# An antibody Fv against the phosphomevalonate dehydratase small subunit

A tyrosine on a helix was the only aromatic residue at this site, set among aliphatic side chains and loops carrying small polar and charged groups. It belonged to the target, the small subunit of phosphomevalonate dehydratase from Methanococcoides burtonii. Nobody measured binding here; structures and outcomes alike were computed predictions.

Target sequence: MVTIKIECRTIARGVAEGEVLLSEDALSFLGNVDPKTGVVVDPGHAIYGECIRDKILVFPHGKGSTVGSYVIYQLKKNNVSPAAMINIDSEPIVAVGAIISDIPLVDRLDKDPFTIFKNGDRVKVDSTSGFVELMDR

Starting Fv: VH: QVQLQESGPGLVKPSQTLSLTCSFSGFSLSTSLFDVGWIRQPSGKGLEWLAYINYADEKQYNPSLKSRLTISKDTSKNQVSLKITSVTAADTAVYFCARLGSVGYDYWGQGTLVTVSS VL: DIQMTQSTSSLSASVGDRVTITCRASQRIYEMLAWYQQKPGKAVKLLIYYASELHSGVPSRFSGSGSGTDYTLTISSLQQEDFATYFCQQLNTESFTFGQGTKLEIK

Modelled complex:
Amino acid sequence: MVTIKIECRTIARGVAEGEVLLSEDALSFLGNVDPKTGVVVDPGHAIYGECIRDKILVFPHGKGSTVGSYVIYQLKKNNVSPAAMINIDSEPIVAVGAIISDIPLVDRLDKDPFTIFKNGDRVKVDSTSGFVELMDR
Amino acid sequence: QVQLQESGPGLVKPSQTLSLTCSFSGFSLSTSLFDVGWIRQPSGKGLEWLAYINYADEKQYNPSLKSRLTISKDTSKNQVSLKITSVTAADTAVYFCARLGSVGYDYWGQGTLVTVSS
Amino acid sequence: DIQMTQSTSSLSASVGDRVTITCRASQRIYEMLAWYQQKPGKAVKLLIYYASELHSGVPSRFSGSGSGTDYTLTISSLQQEDFATYFCQQLNTESFTFGQGTKLEIK
């Protein structure tokens, strides 16, 4: 078994492992995601119809209302949150949401996550140590 | 301490544009994770949410009024402005600005009355 | 658009009473609900967020509860200063709809 370790910046501490879900579109958690189900409900969104529950959710950054941090918290309370999140460059909405919800969040990976990962890859996010591991294909 | 204060024209004639300004202190839209929004209340009635603008200049409007509303900010002055075009008597209300954080509208101005009358 | 209904527009009670104010959403809002207090001549005050979380500086006699579409604000022992109008607001969608308010009058 060959693993690839990628260095990253820690935004919200923690360790999680799961299946990658890539979103090329930024996410407005208020409006794009149903906090009850974890399903992306905006028909215009790149991952419309996908469920983010227990995924390693990869997206460029958050956007929209600062209430989006609260939506991330509700996703966690409803057990439909991502297992961890990876951003290109995190913005404060997602950063605060991840911290208050105890969801690991990293950004600024040494390799472009949209180039190195594909949907279904198994990835471990060790935000506490500042690494992401591609576990298998 | 966080403070917000509305200023407006008091009286506006029908069909004109209503312009409002919110001046705030104790936080900044350039460096803080907050939105500033506008809410109005007609006399003896409930609150109606109008719009917000966030730190990244992203905006959202009440869908029923969207075609008449424009929100903008001047970050260097700590001000947010709202314009409402083509006003009628139905736009007579007390107008509030308020700060939206992750928990809701936690700080409000005291409100400014705008009357639309010929 | 999510409609918020406060079925009671006015409620009378005495100091010391336990008071409940109800708010119903037209669809599930996942506890994305805030309660506000409005008094004449004063700024509107946030009381409760996330349906049940007490905002900083709010007396512990205030509490919130509910889930799905049905939410309540409770004042466990009414004080003279609690005479006010109370509004609920949904924060589940970016229309941020308010209820029409419940005026609490002291008998």

Binder residues are marked HC for heavy chain or LC for light chain, and unmarked residues are the target's. Numbering runs sequentially along each chain, not by an antibody scheme. Each design was compared with the template, meaning the best design up to that point.

## The light-chain loops

The first design carried LC Glu94Leu in CDR-L3. Set against the template, it was predicted to bind just as poorly. Neither Fv could be placed reliably on the target, so there were no contacts from which to judge the exchange of a carboxylate for a hydrophobic side chain. The glutamate stayed.

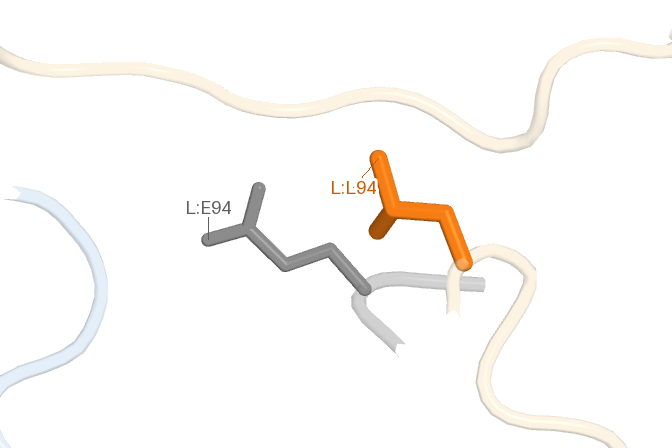
LC Glu94Leu, with the old binder laid onto the new pose, the old side chain gray and the new one orange; target residues, blue in close-ups, were too distant to draw. Each close-up shows one of several predicted models, with close polar atoms joined by dashes; only those that persist from model to model count as bonds in the text.

Next came LC Tyr30Ser in CDR-L1. Benchmarked against the template, this design ranked far higher for predicted binding. With tyrosine the placement of the Fv had been uncertain; with serine it settled, and the new side chain hydrogen-bonded to the target's Asp34 and rested against Pro35. A short hydroxyl donor plausibly suited a close approach to this loop that a bulky ring had hindered, although there was no dependable earlier pose to show a clash. This design became the template.

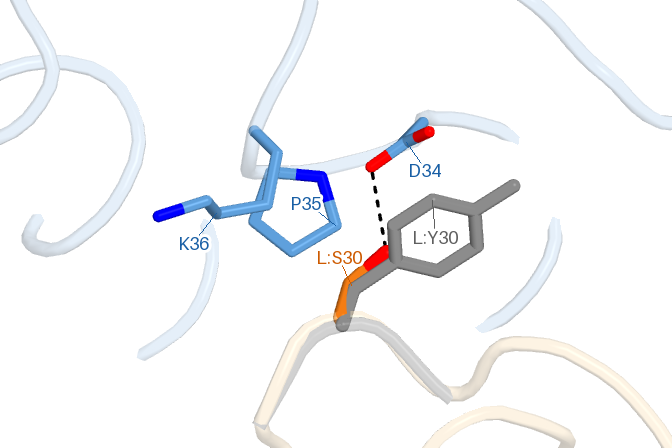
LC Tyr30Ser beside target Asp34, Pro35 and Lys36, with the old binder superposed on the new pose.

## The heavy chain against the helices

HC Ser102Tyr put a ring into CDR-H3, and in sum the prediction was a roughly neutral change. The serine had only grazed Thr66, Val67 and Tyr70 of the target, whereas the tyrosine lay against Thr66, Ser69 and Val96. Next door, however, HC Val103 lost its contact with Tyr70. The gain and the loss may have cancelled, and the edit was not kept.

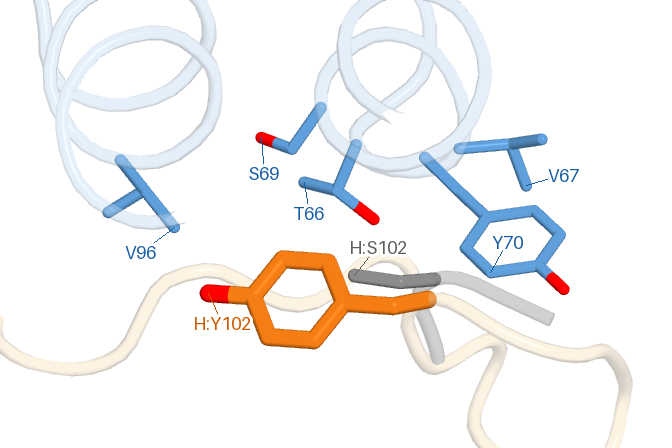
HC Ser102Tyr with target Thr66, Val67, Ser69, Tyr70 and Val96.

With HC Tyr55His in CDR-H2, computed affinity decreased relative to the template. The tyrosine had done two jobs, covering Thr66, Pro92 and Ile93 while hydrogen-bonding to Glu91. Histidine merely brushed Pro92, and elsewhere LC Glu94 lost its hydrogen bond to the Ser65 backbone. The smaller, more polar ring apparently could neither fill the hydrophobic patch nor reach the carboxylate, so the template kept its tyrosine.

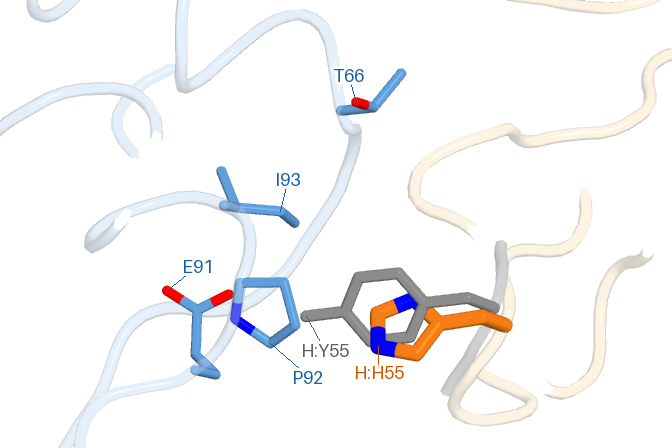
HC Tyr55His with target Thr66, Glu91, Pro92 and Ile93.

## Around the target's Asp34

Carrying LC Asn92Tyr in CDR-L3, the Fv was predicted to be a far stronger binder than the template. The asparagine had made only glancing contact with Leu30 and Gly31. Tyrosine reached Asp34, hydrogen-bonded to it, and packed against both that residue and Val41.

Contacts also shifted at the helix: HC Ser102 moved against Tyr70, HC Val103 and LC Tyr50 came off it, and LC Tyr50 lost a hydrogen bond to Gln74. Covering loop surface that asparagine could not reach seemed to outweigh those losses. The edit was carried forward.

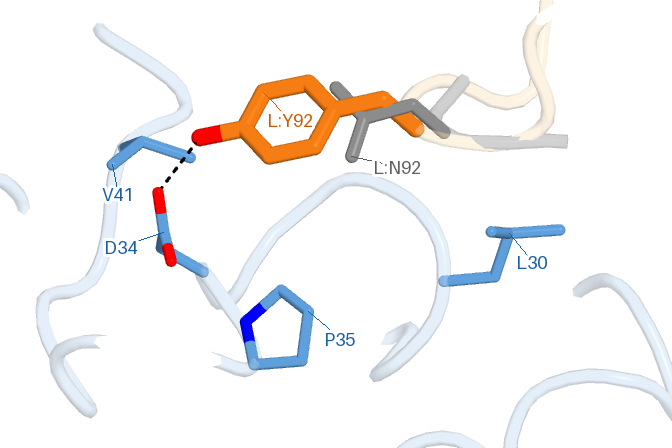
LC Asn92Tyr with target Leu30, Asp34, Pro35 and Val41.

The LC Ser30Asp design was expected to bind far less strongly than the template. Serine had hydrogen-bonded to Asp34 and nestled against Pro35 and Lys36. Aspartate kept only the Lys36 packing and brought its negative charge close to that of Asp34, so repulsion in place of a hydrogen bond was the likely cause.

The heavy chain shifted too. HC Leu33 left Thr66 and Pro92, and HC Asp35 lost its packing with Ser65. New contacts from HC Ser32 to Pro92 and Ile93, and from the HC Leu100 backbone to Thr66, evidently did not compensate. The serine was retained.

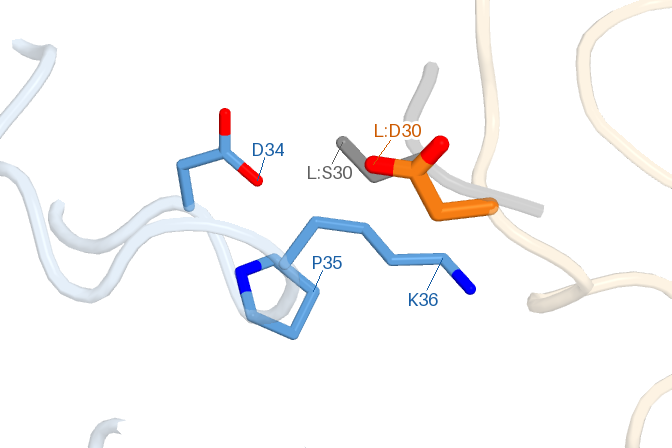
LC Ser30Asp with target Asp34, Pro35 and Lys36.

## CDR-H1 and CDR-H3 around Thr66

HC Phe34Val trimmed a side chain in CDR-H1. Versus the template, the variant was modelled to bind slightly tighter. Both phenylalanine and valine scarcely reached Thr66, so the position's own contacts did not explain the result. Its neighbour HC Leu33 did gain packing against Ile93, which suggested a small adjustment of the loop. The valine joined the template.

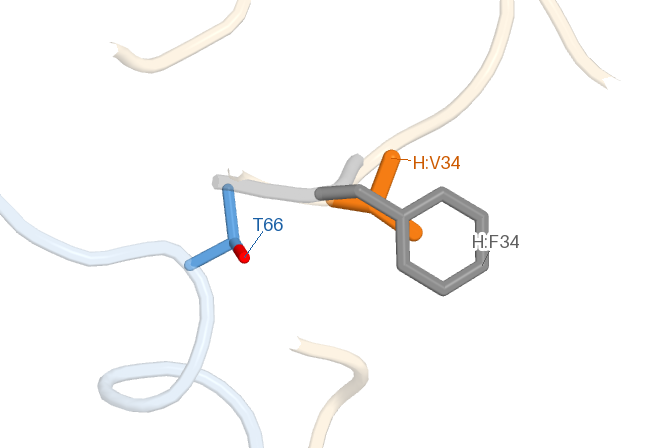
HC Phe34Val with target Thr66.

Compared with that template, HC Ser102Met ranked slightly higher for predicted binding. Here the serine had only skimmed Val67 and Tyr70, while methionine settled against Ser69 and Tyr70. A flexible thioether sits well beside an aromatic ring, and it may have added contact without the cost to its neighbour seen with tyrosine in an earlier template. This edit was also kept.

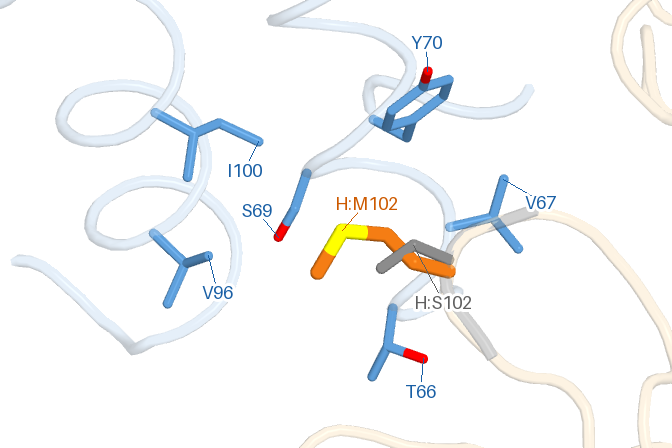
HC Ser102Met with target Thr66, Val67, Ser69, Tyr70, Val96 and Ile100.

For HC Asp35Asn, the computed verdict was a setback. The aspartate had fitted against Ser65 and Thr66, hydrogen-bonding to both side chains and to the Thr66 backbone; asparagine hardly touched either. A carboxylate accepts hydrogen bonds through both oxygens, which probably suited this cluster of donors better than an amide did. The salt bridge from LC Arg28 to Asp34 also went. Although the backbones of HC Leu100 and HC Gly101 picked up bonds to Thr66, and LC Met32 met Val71, the edit was dropped.

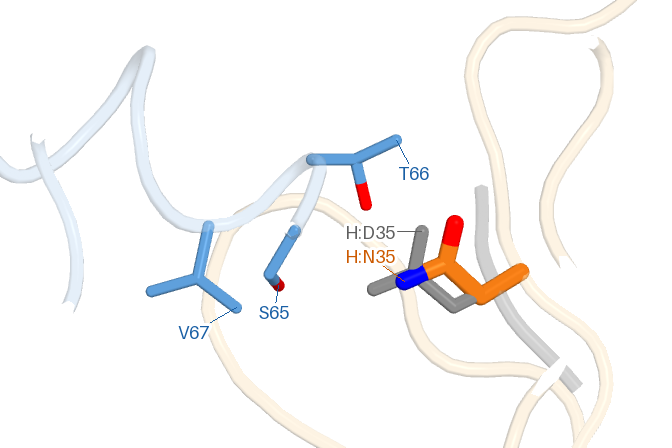
HC Asp35Asn with target Ser65, Thr66 and Val67.

With HC Leu33Phe on the binder, predicted affinity roughly matched the template's. Leucine already covered Thr66, Pro92, Ile93 and Val96, and phenylalanine added Ser69. Elsewhere, LC Glu53 formed a salt bridge with Lys77, and LC Tyr92 gained a backbone hydrogen bond to Gly31 and contact with Val41, but HC Met102 came away from Tyr70. The patch appeared to accept either hydrophobic side chain, and leucine stayed.

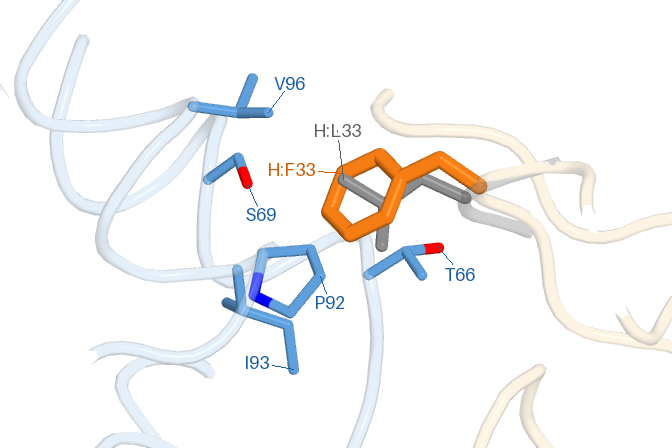
HC Leu33Phe with target Thr66, Ser69, Pro92, Ile93 and Val96.

## The light chain along Asp34 and Pro35

Carrying LC Ser30Thr, the Fv was predicted to be a slightly weaker binder than the template. Threonine preserved the packing with Pro35 and Lys36 but lost the hydrogen bond to Asp34, perhaps because its extra methyl turned the hydroxyl away. Contacts of LC Met32 with Pro35 and HC Asp35 with Ser65 loosened, while LC Tyr92 met Pro35 and HC Tyr52 met Gly64. The template kept serine.

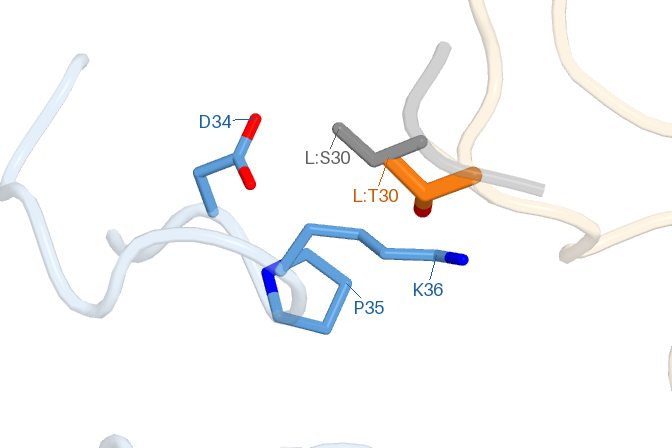
LC Ser30Thr with target Asp34, Pro35 and Lys36.

The LC Tyr92Trp design was expected to bind slightly less strongly. Tryptophan lay against Asp34 and Val41, and a backbone hydrogen bond with Gly31 replaced tyrosine's bond to Asp34. Across the interface, HC Leu33 lost Ile93, HC Tyr55 lost Thr66 and HC Glu58 lost Lys63, against new contacts with Thr66, Val71 and Lys77 from other residues. The larger ring may have nudged the heavy chain off its seat. The edit was not taken up.

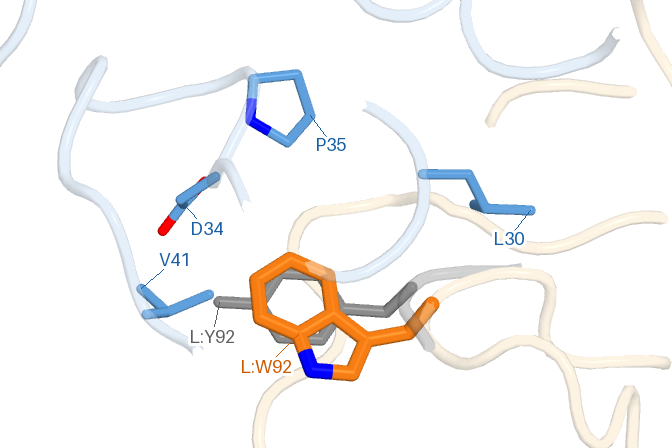
LC Tyr92Trp with target Leu30, Asp34, Pro35 and Val41.

LC Tyr92Phe removed just the hydroxyl, and variant and template were predicted to bind about the same. Phenylalanine gave up the hydrogen bond to Asp34 but still leaned on that residue, adding contact with Pro35 and a backbone bond to Gly31. This suggested that the advantage over asparagine came mainly from the ring, and that tryptophan's penalty reflected its bulk more than the missing hydroxyl. Tyrosine remained.

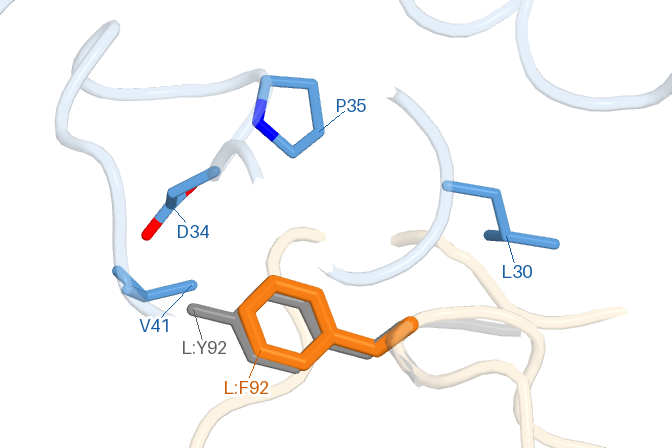
LC Tyr92Phe with target Leu30, Asp34, Pro35 and Val41.

Benchmarked against the template, LC Met32Leu in CDR-L1 ranked about equally for predicted binding. Both side chains rested on Pro35, and leucine also reached Val71. LC Tyr92 gained the backbone bond to Gly31, while HC Asp35 lost its packing with Ser65. Either medium-sized hydrophobic residue seemed adequate, and methionine stayed.

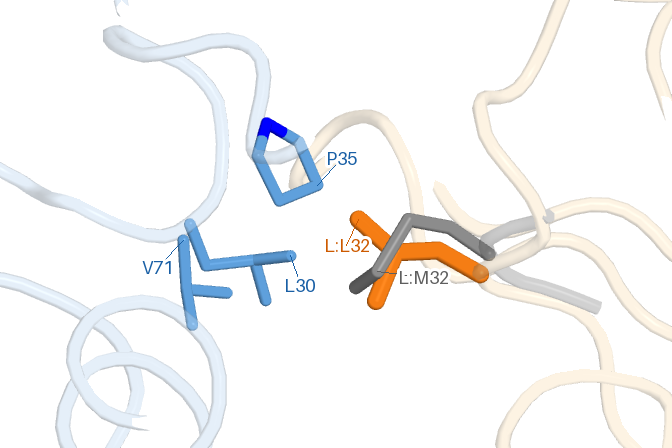
LC Met32Leu with target Leu30, Pro35 and Val71.

## The whole interface

The best design combined LC Tyr30Ser, LC Asn92Tyr, HC Phe34Val and HC Ser102Met. Its interface was modelled with confidence, and its predicted binding was far better than that of the start.

Final Fv: VH: QVQLQESGPGLVKPSQTLSLTCSFSGFSLSTSLVDVGWIRQPSGKGLEWLAYINYADEKQYNPSLKSRLTISKDTSKNQVSLKITSVTAADTAVYFCARLGMVGYDYWGQGTLVTVSS VL: DIQMTQSTSSLSASVGDRVTITCRASQRISEMLAWYQQKPGKAVKLLIYYASELHSGVPSRFSGSGSGTDYTLTISSLQQEDFATYFCQQLYTESFTFGQGTKLEIK

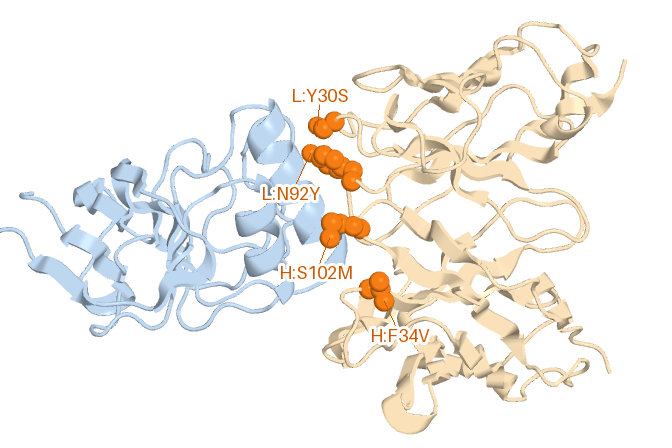
The final complex, with the target pale blue, the binder pale orange and side chains that differ from the start as orange spheres.

On the target's Asp34 loop, where the large effects lay, the predictions favored a small hydrogen-bond donor at LC 30, preferably serine, and a single aromatic ring at LC 92, either tyrosine or phenylalanine. On the heavy chain they favored a carboxylate at HC 35 for Ser65 and Thr66, and a tyrosine at HC 55 for Glu91 through Ile93. Valine at HC 34 and methionine at HC 102 helped slightly, while HC 33 and LC 32 each accepted both hydrophobic residues tried. Salt bridges from LC Arg28 to Asp34 and LC Glu31 to Lys36, and the packing of LC Tyr49 and LC Tyr50 against Tyr70, also appeared in the final model but were never tested by an edit.

The predictions argued most strongly against a negative charge or a bulky ring at LC 30, plainly against asparagine at HC 35 or histidine at HC 55, and mildly against threonine at LC 30 or tryptophan at LC 92.